Mutational analysis of a minibinder against a short-chain dehydrogenase

The target was a Burkholderiales short-chain dehydrogenase, possibly a single domain of it: MVINVLDQKLYNMNPDYLSYTLSKAALQTATVALAQALAPKVRVVGLAPGLTMQSADQTPESFAAAHTVTPLGRASRPEDVVAAALYLADASGVTGTTLVVDGGQHLVPLPRDVMFLTGA

The starting design was a 93-residue minibinder: SDLEIEVFRNPADGRTVLLVTDRRDGVPRPHIVIVGRGVDPDEIVASLRRGGVSALQAFARRRAARLDGDAAEILLAHLDAFPDVDIVLLEDR

Modelled complex:
């Protein structure tokens, strides 16, 4: 089984980090195409996490602030991504689709990448 | 190495998940590794600390090459197109 790590921003686009965004968009398309080509021998799925990692550009305060703005009302945690990965590993009926694990972050329209908004 | 490795052990499940973050150029590049019940996760962590993300790529290519027929060729082409492989499922067969 292959799990391609994507990004929730693919579901709520903005113009920041264009080269990175384009690489993740290509991987999203490849997830579907590969799932078709490799079935039934290999399942191919996407996992699109939200903000779970502090970048070099974030302060601890801005990172903490981001954890309170998701529709589920709590931070997206590394454990949420781990649980999703283990589910997908066992999900023999799931291929060619993406599981978004971001507390609903992608549902909140943003004019900039979330990395620039958490410092406000 | 520039890798951050978080280890999530589940004794009841018997599998270990590694969240591996490559922070080259200040951009966090996440990888997820599921270490199967027949594989020692400490050996995988040691391999990552020695060889970086290239160790995951080598393992992924070796396992892809064991697939039959066109599946091996297709998956190897994917790994070539996306050299920063985002997830490697490591299981003993």
């Amino acid at each position: 089984m292959v799990i391609n790590v994507l990004d929730q921003k693919l579901y709520n686009m903005n113009p920041d980090y264009l080269s990175y965004t384009l690489s993740k968009a290509a991987l999203q398309t490849a997830t579907v195409a590969l799932a078709q080509a490799l079935a039934p021998k290999v399942r191919v799925v996407g996992l699109a996490p939200g903000l779970t990692m502090q970048s070099a550009d974030q302060t601890p305060e801005s990172f903490a602030a981001a954890h309170t703005v998701t529709p589920l009302g709590r931070a997206s945690r590394p454990e949420d991504v781990v649980a999703a990965a283990l589910y997908l590993a066992d999900a023999s009926g799931v291929t060619g689709t993406t599981l978004v694990v971001d507390g609903g972050q992608h549902l909140v329209p943003l004019p900039r990448d979330v990395m620039f908004l958490t410092g406000a | 190495s520039d890798l951050e490795i978080e280890v999530f052990r589940n004794p009841a499940d018997g599998r270990t998940v590694l969240l591996v973050t490559d922070r080259r150029d200040g951009v966090p590049r996440p990888h997820i590794v599921i270490v199967g019940r027949g594989v020692d996760p400490d050996e995988i962590v040691a391999s990552l600390r020695r060889g970086g993300v290239s160790a995951l790529q080598a393992f992924a290519r070796r396992r892809a090459a064991r697939l039959d027929g066109d599946a091996a060729e297709i998956l190897l082409a994917h790994l070539d197109a996306f050299p920063d492989v985002d997830i490697v499922l490591l299981e003993d067969r």

The site spanned the target's N-terminal strand and neighbouring helices. The binder's sheet covered a largely nonpolar surface including target Val5, Pro78, Val82 and Leu86, while its third helix and the following loop met Leu27, Ala30, Leu34 and Leu38. Salt bridges joined binder Arg15 to target Asp90 and binder Asp86 to target Lys24.

All structures and binding effects described here were computed, and none was measured experimentally. Each variant was made from, and compared with, the best design so far, called the template.

(1) R15M, F82L and I87A made the binder much less likely to bind, by the model. Met15 still touched target Leu86 but could not pair with Asp90. Leu82 only grazed target Leu27, where the phenylalanine had covered Ala26, Leu27 and Ala30, although Ala87 settled against Ile3. The lost charge pair and smaller nonpolar footprint were both plausible causes.

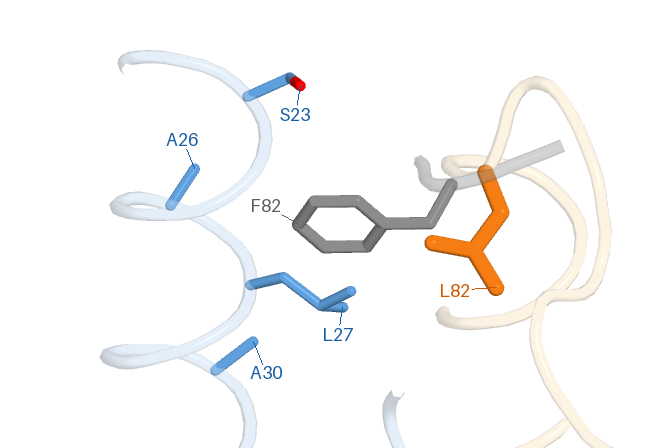
F82L beside target Ala26, Leu27 and Ala30, with the old side chain gray, the new one orange and target residues blue. The close-ups each come from a single predicted structure, whose polar contacts are dashed; a bond that most other predictions lack is treated as absent in the text.

(2) With F8E, R15K and V17I, binding was predicted to be less likely. Lys15 kept the bridge to target Asp90, and Ile17 the contacts with Val82 and Leu86. Glu8, however, gave up the ring's packing on target Glu79 and Val82 and brought a negative charge near Glu79, making it the likeliest culprit.

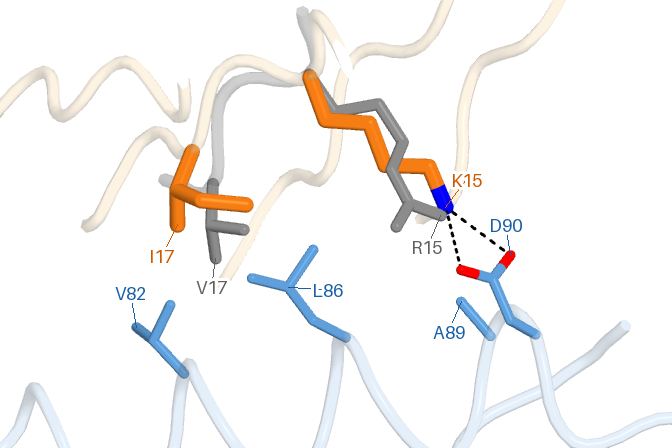
R15K and V17I near target Val82, Leu86 and Asp90.

(3) The model rated F8V, R15V and L19F far less likely to bind. Val15 lost the bridge to target Asp90, Val8 exchanged Glu79 for Pro78, and the bulkier Phe19 exchanged Val82 for Val81. Binder Arg23 also lost its hydrogen bond to target Gln54, suggesting a wider shift of the sheet.

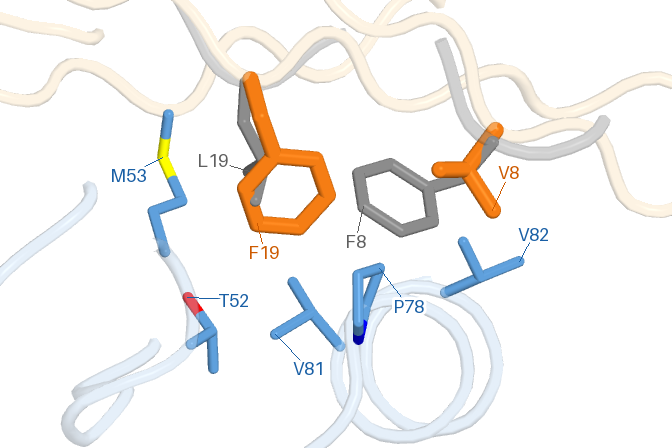
L19F and F8V near target Met53, Pro78, Val81 and Val82, with the old binder laid onto the new pose.

(4) F8R, I32L and D86E lowered the modelled likelihood of binding. Arg8 gained a salt bridge to target Glu79, and Glu86 kept the one to Lys24. Yet neither Glu86 nor Leu32 retained its packing on target Val5, and Leu32 left Val81 for Ala85. The extra charge pair apparently could not offset the altered nonpolar fit.

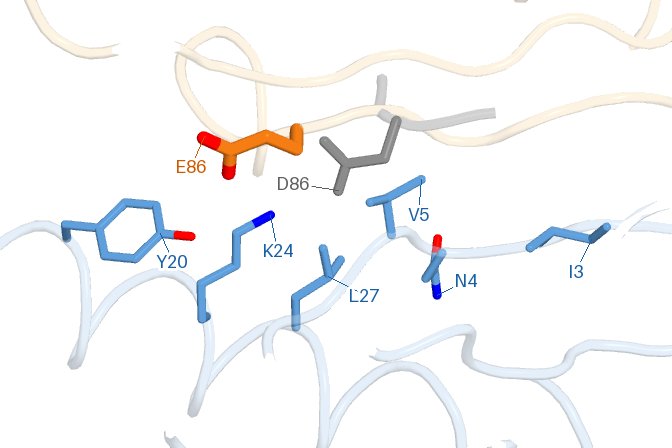
D86E beside target Val5 and Lys24.

(5) A variant carrying F8Y, R23H and I32Q was also less likely to bind, by the model. Tyr8 preserved the ring's contacts and added target Pro78, but His23 lost the hydrogen bond to the Gln54 backbone. Gln32 only brushed target Val5, and its polar amide probably suited the Val5 and Val81 patch less than isoleucine had.

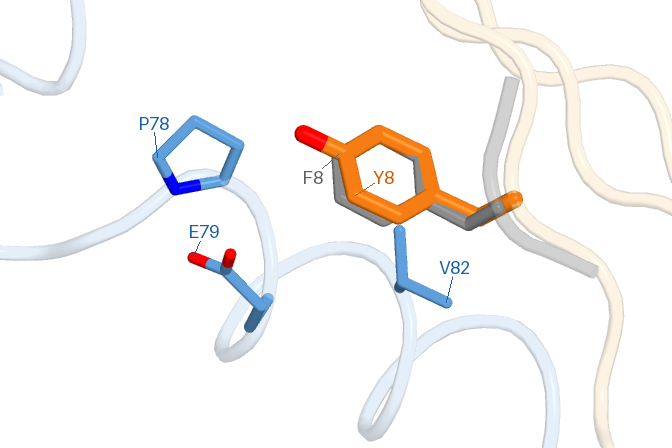
F8Y beside target Pro78, Glu79 and Val82.

(6) Predicted binding became less likely with F8I, L19V and I32Y. Ile8 held only target Val82, and the shorter Val19 withdrew from Met53 and Pro78, scarcely reaching Val82. Tyr32 lay on target Val81 and Val82 but left Val5. Thinner coverage of this nonpolar surface may have been responsible.

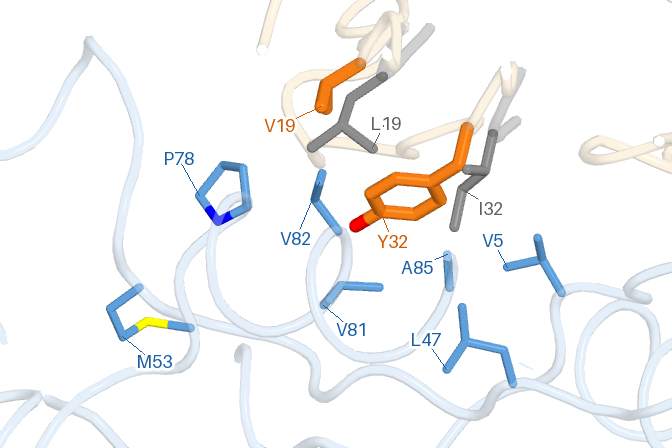
I32Y and L19V near target Val5, Met53, Pro78, Val81 and Val82.

(7) F8L, R15L and L89A gave a design much less likely to bind in the model. Leu15 lost both target Leu86 and Asp90, Leu8 barely reached Val82, and Ala89 shed a faint contact with Met1. Binder Leu19 also left target Val82, so the sheet seemed to have loosened at several points.

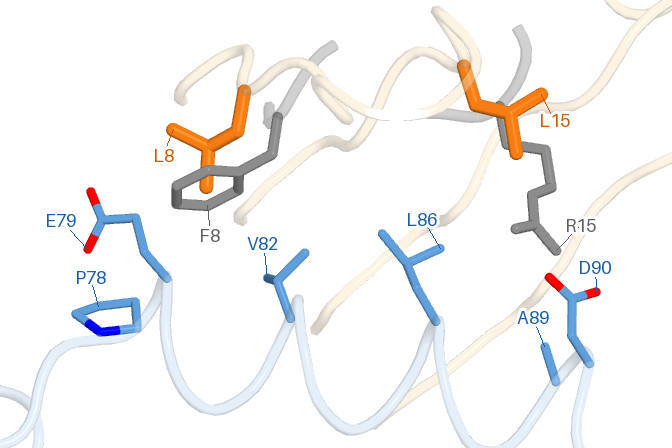
F8L and R15L near target Glu79, Val82, Leu86 and Asp90.

(8) For F8I, A71T and D86I, the model again found binding less likely. Ile8 lost target Glu79, while Thr71, like the alanine, made only glancing contacts around Leu38. Ile86 abandoned Val5 and could not pair with target Lys24, a probable cost of replacing the acid with a hydrocarbon.

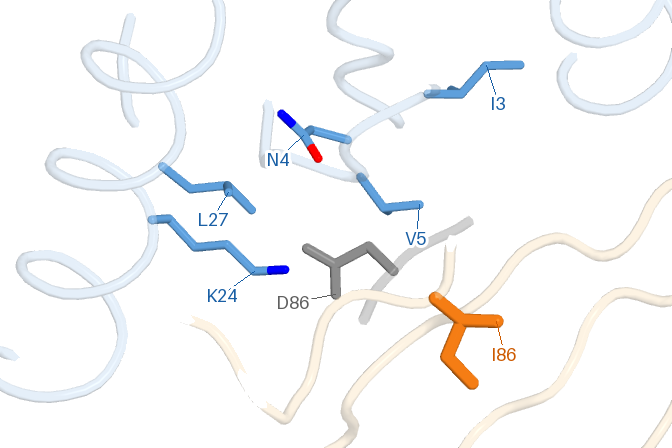
D86I near target Ile3, Val5 and Lys24.

(9) L19M, R23Q and H78F left the predicted likelihood of binding about the same. Flexible Met19 added target Val81, Gln23 hydrogen-bonded to the backbone of both Gln54 and Ala56, and Phe78 reached beyond Leu34 to Leu27 and Ala30. These richer contacts brought no evident benefit, and the starting design remained the template.

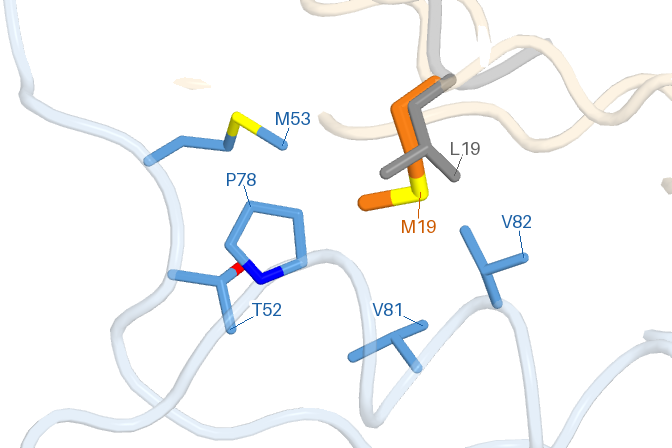
L19M among target Met53, Pro78, Val81 and Val82.

(10) L67Y, V85G and I87V made the design more likely to bind, by the model. Tyr67 kept the leucine's contact with target Val42 and added a hydrogen bond to the Met1 backbone. Position 85 had no stable contact before or after, and Val87 lightly touched target Val2 and Leu27 as well as Ile3 and Asn4. Elsewhere, binder Val27 gained target Tyr17 and Tyr20, and binder Arg29 gained Tyr20. Glycine's flexibility may have let the binder reseat, but no mutation was tested alone. This variant became the template.

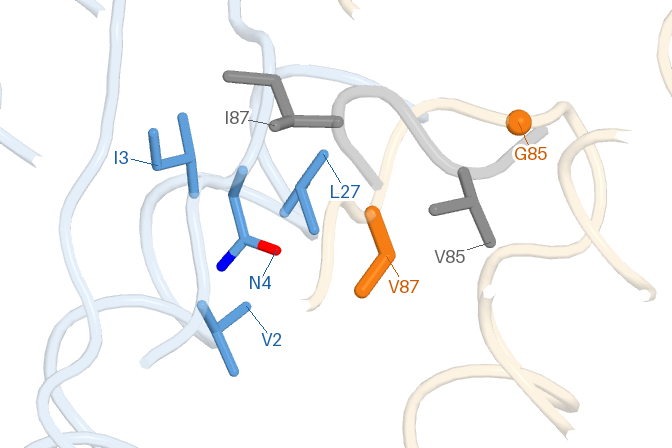
I87V and V85G near target Val2, Ile3, Asn4 and Leu27, with the old binder laid onto the new pose.

(11) Against the new template, R15S, V88L and D92Y were predicted to make binding less likely. Leu88 kept the backbone pairing with target Ile3 and added packing on Val5. However, Ser15 reached neither target Leu86 nor Asp90, and Tyr92 lost the aspartate's hydrogen bond to Met1. These losses presumably outweighed the added packing.

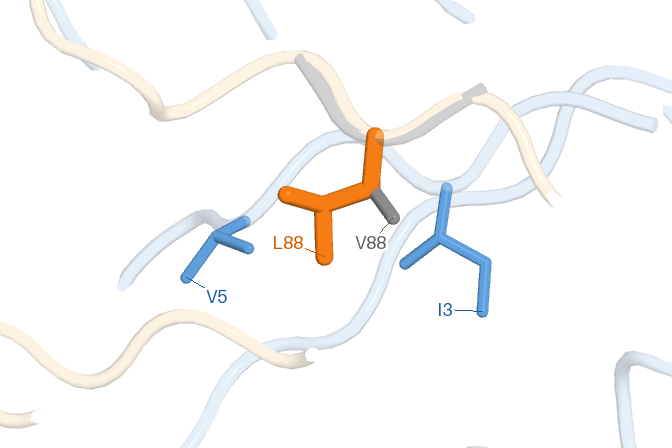
V88L beside target Ile3 and Val5.

(12) The modelled chance of binding fell with R15M, V87E and L90F. Met15 touched target Leu86 and Ala89 but lacked the salt bridge, and charged Glu87 retained only a trace of contact with Ile3. Phe90 lost the leucine's packing on target Met1 and Ala89 and its backbone bond to Met1, perhaps because the ring was too bulky.

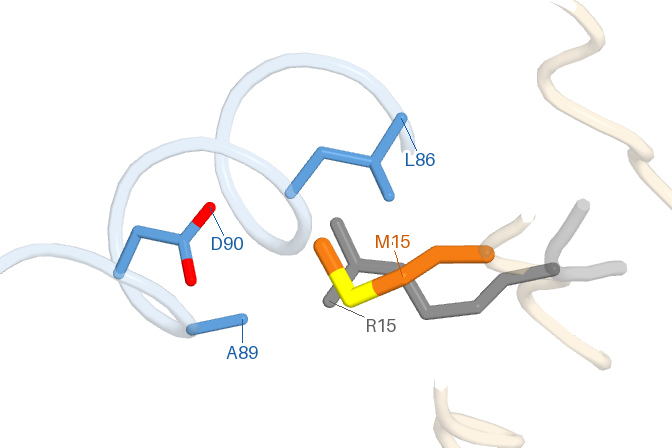
R15M near target Leu86, Ala89 and Asp90.

(13) R23S, F82V and L89Y were about as likely to bind as the template, by the model. Ser23 lost target Gln54 and Ser55, and Val82 in the binder merely grazed target Leu27. Tyr89 moved from target Val2 to Met1 and Ile3, taking over the backbone bond to Ile3 from binder Val88, while binder Glu91 paired with Met1. This shifted strand pairing may have compensated for the losses. The template was kept.

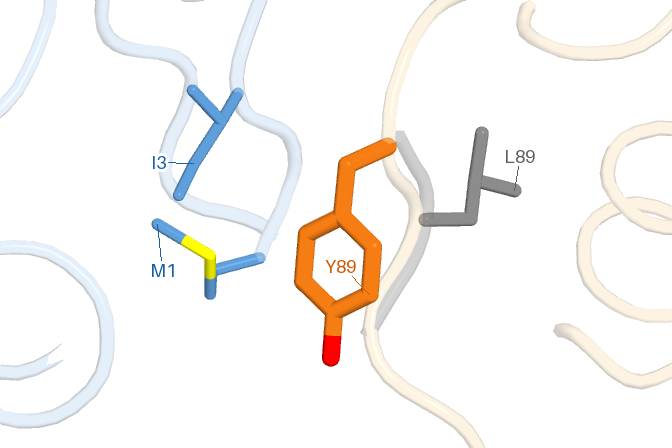
L89Y beside target Met1 and Ile3, with the old binder laid onto the new pose.

(14) With V7R, R9F and L56I, the model judged binding more likely. None of these positions, in the binder's first strand and second helix, had a stable target contact before or after. Binder Asn10 gained target Leu86, while Tyr67 lost its hydrogen bond to Met1. The contacts did not explain the gain, which may have arisen within the binder's own fold. These mutations were carried into the template.

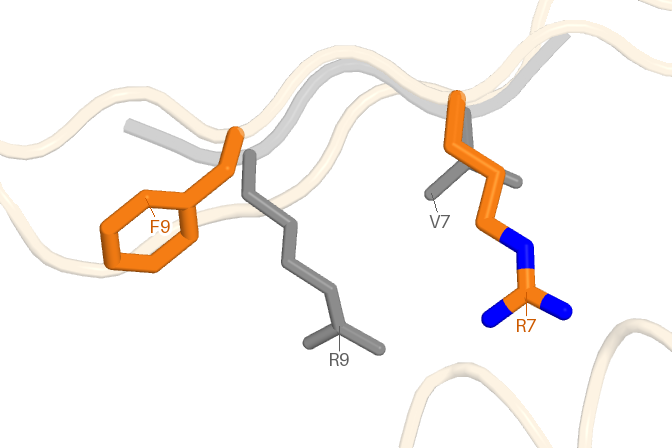
V7R and R9F, with no target residue close enough to be drawn.

(15) E4K, L19E and A71V made no appreciable difference to the predicted likelihood of binding. Lys4 newly brushed target Ser55, and Val71 grazed Lys41 and Val42 in addition to Leu38. Glu19 kept target Pro78 but lost Val82, suggesting that this position could tolerate a charge. The template was unchanged.

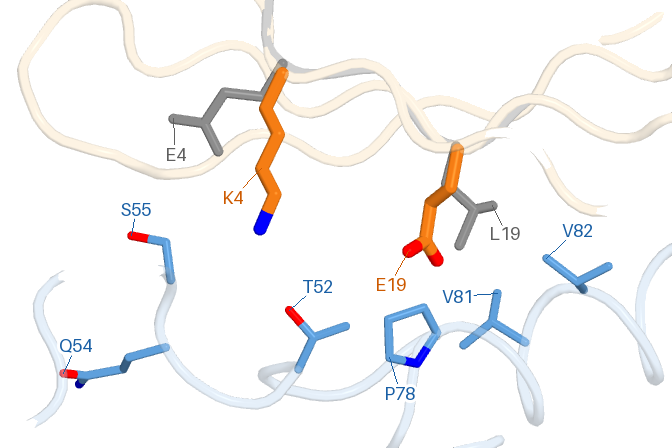
L19E and E4K near target Ser55, Pro78 and Val82.

(16) After F8L, I34V and D92S, binding was modelled as no more or less likely. Here Leu8 matched the ring's contacts with target Pro78, Glu79 and Val82. Val34 left target Ala85 and only skimmed Leu86, and Ser92 lost the hydrogen bond to Met1, so neither lost contact appeared essential. The template was retained.

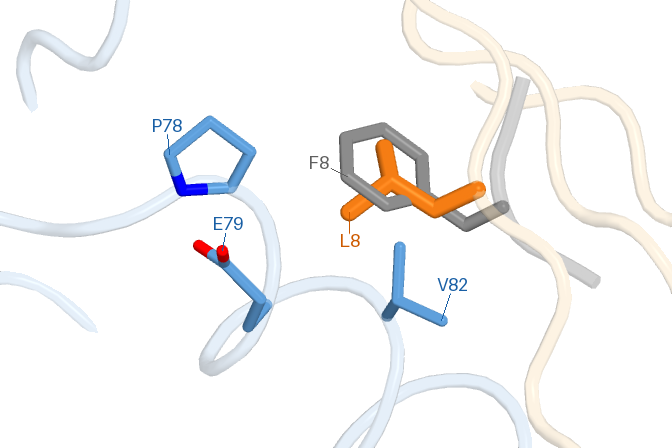
F8L beside target Pro78, Glu79 and Val82.

The best design was variant 14, combining V7R, R9F, L56I, L67Y, V85G and I87V: SDLEIERFFNPADGRTVLLVTDRRDGVPRPHIVIVGRGVDPDEIVASLRRGGVSAIQAFARRRAARYDGDAAEILLAHLDAFPDGDVVLLEDR

It was predicted to be far more likely to bind than the starting design, with a confidently modelled interface.

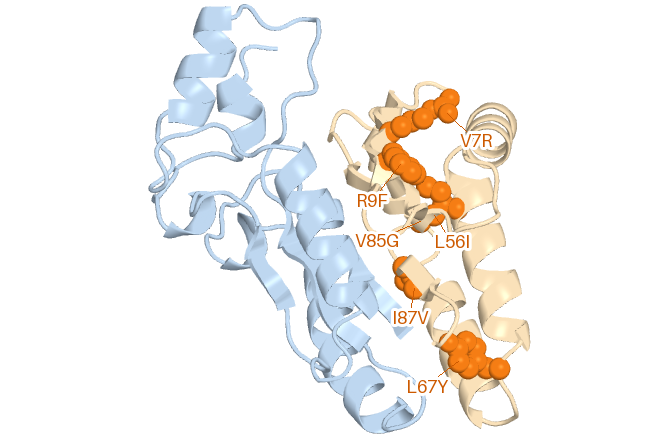
The final complex, with the target pale blue, the binder pale orange and side chains that differ from the start as orange spheres.

The predictions favored a broad nonpolar interface with charge pairs at its margins, although grouped mutations left individual contributions uncertain. On the binder's sheet, they favored phenylalanine or possibly leucine at 8, with Val17 and Leu19, over target Pro78, Val82 and Leu86, and Ile32 against Val5 and Ala85. Binder Ile74, Leu75, His78 and Phe82 covered the target's helical face from Ala26 to Leu38, while Val27 met Tyr17 and Tyr20. Binder Asp86, Val88 and Leu90 paired through their backbones with target Val5, Ile3 and Met1, with a small nonpolar residue preferred at 87.

The favored charges were binder Arg15 opposite target Asp90 and binder Asp86 opposite Lys24. Every variant that replaced Arg15, Ile32 or Asp86 was predicted to fare worse, whereas positions 19, 23 and 82 tolerated some changes. The predictions argued chiefly against uncharged residues at 15, and more tentatively against an acid at 8, a polar residue at 32 and a bulky ring at 90.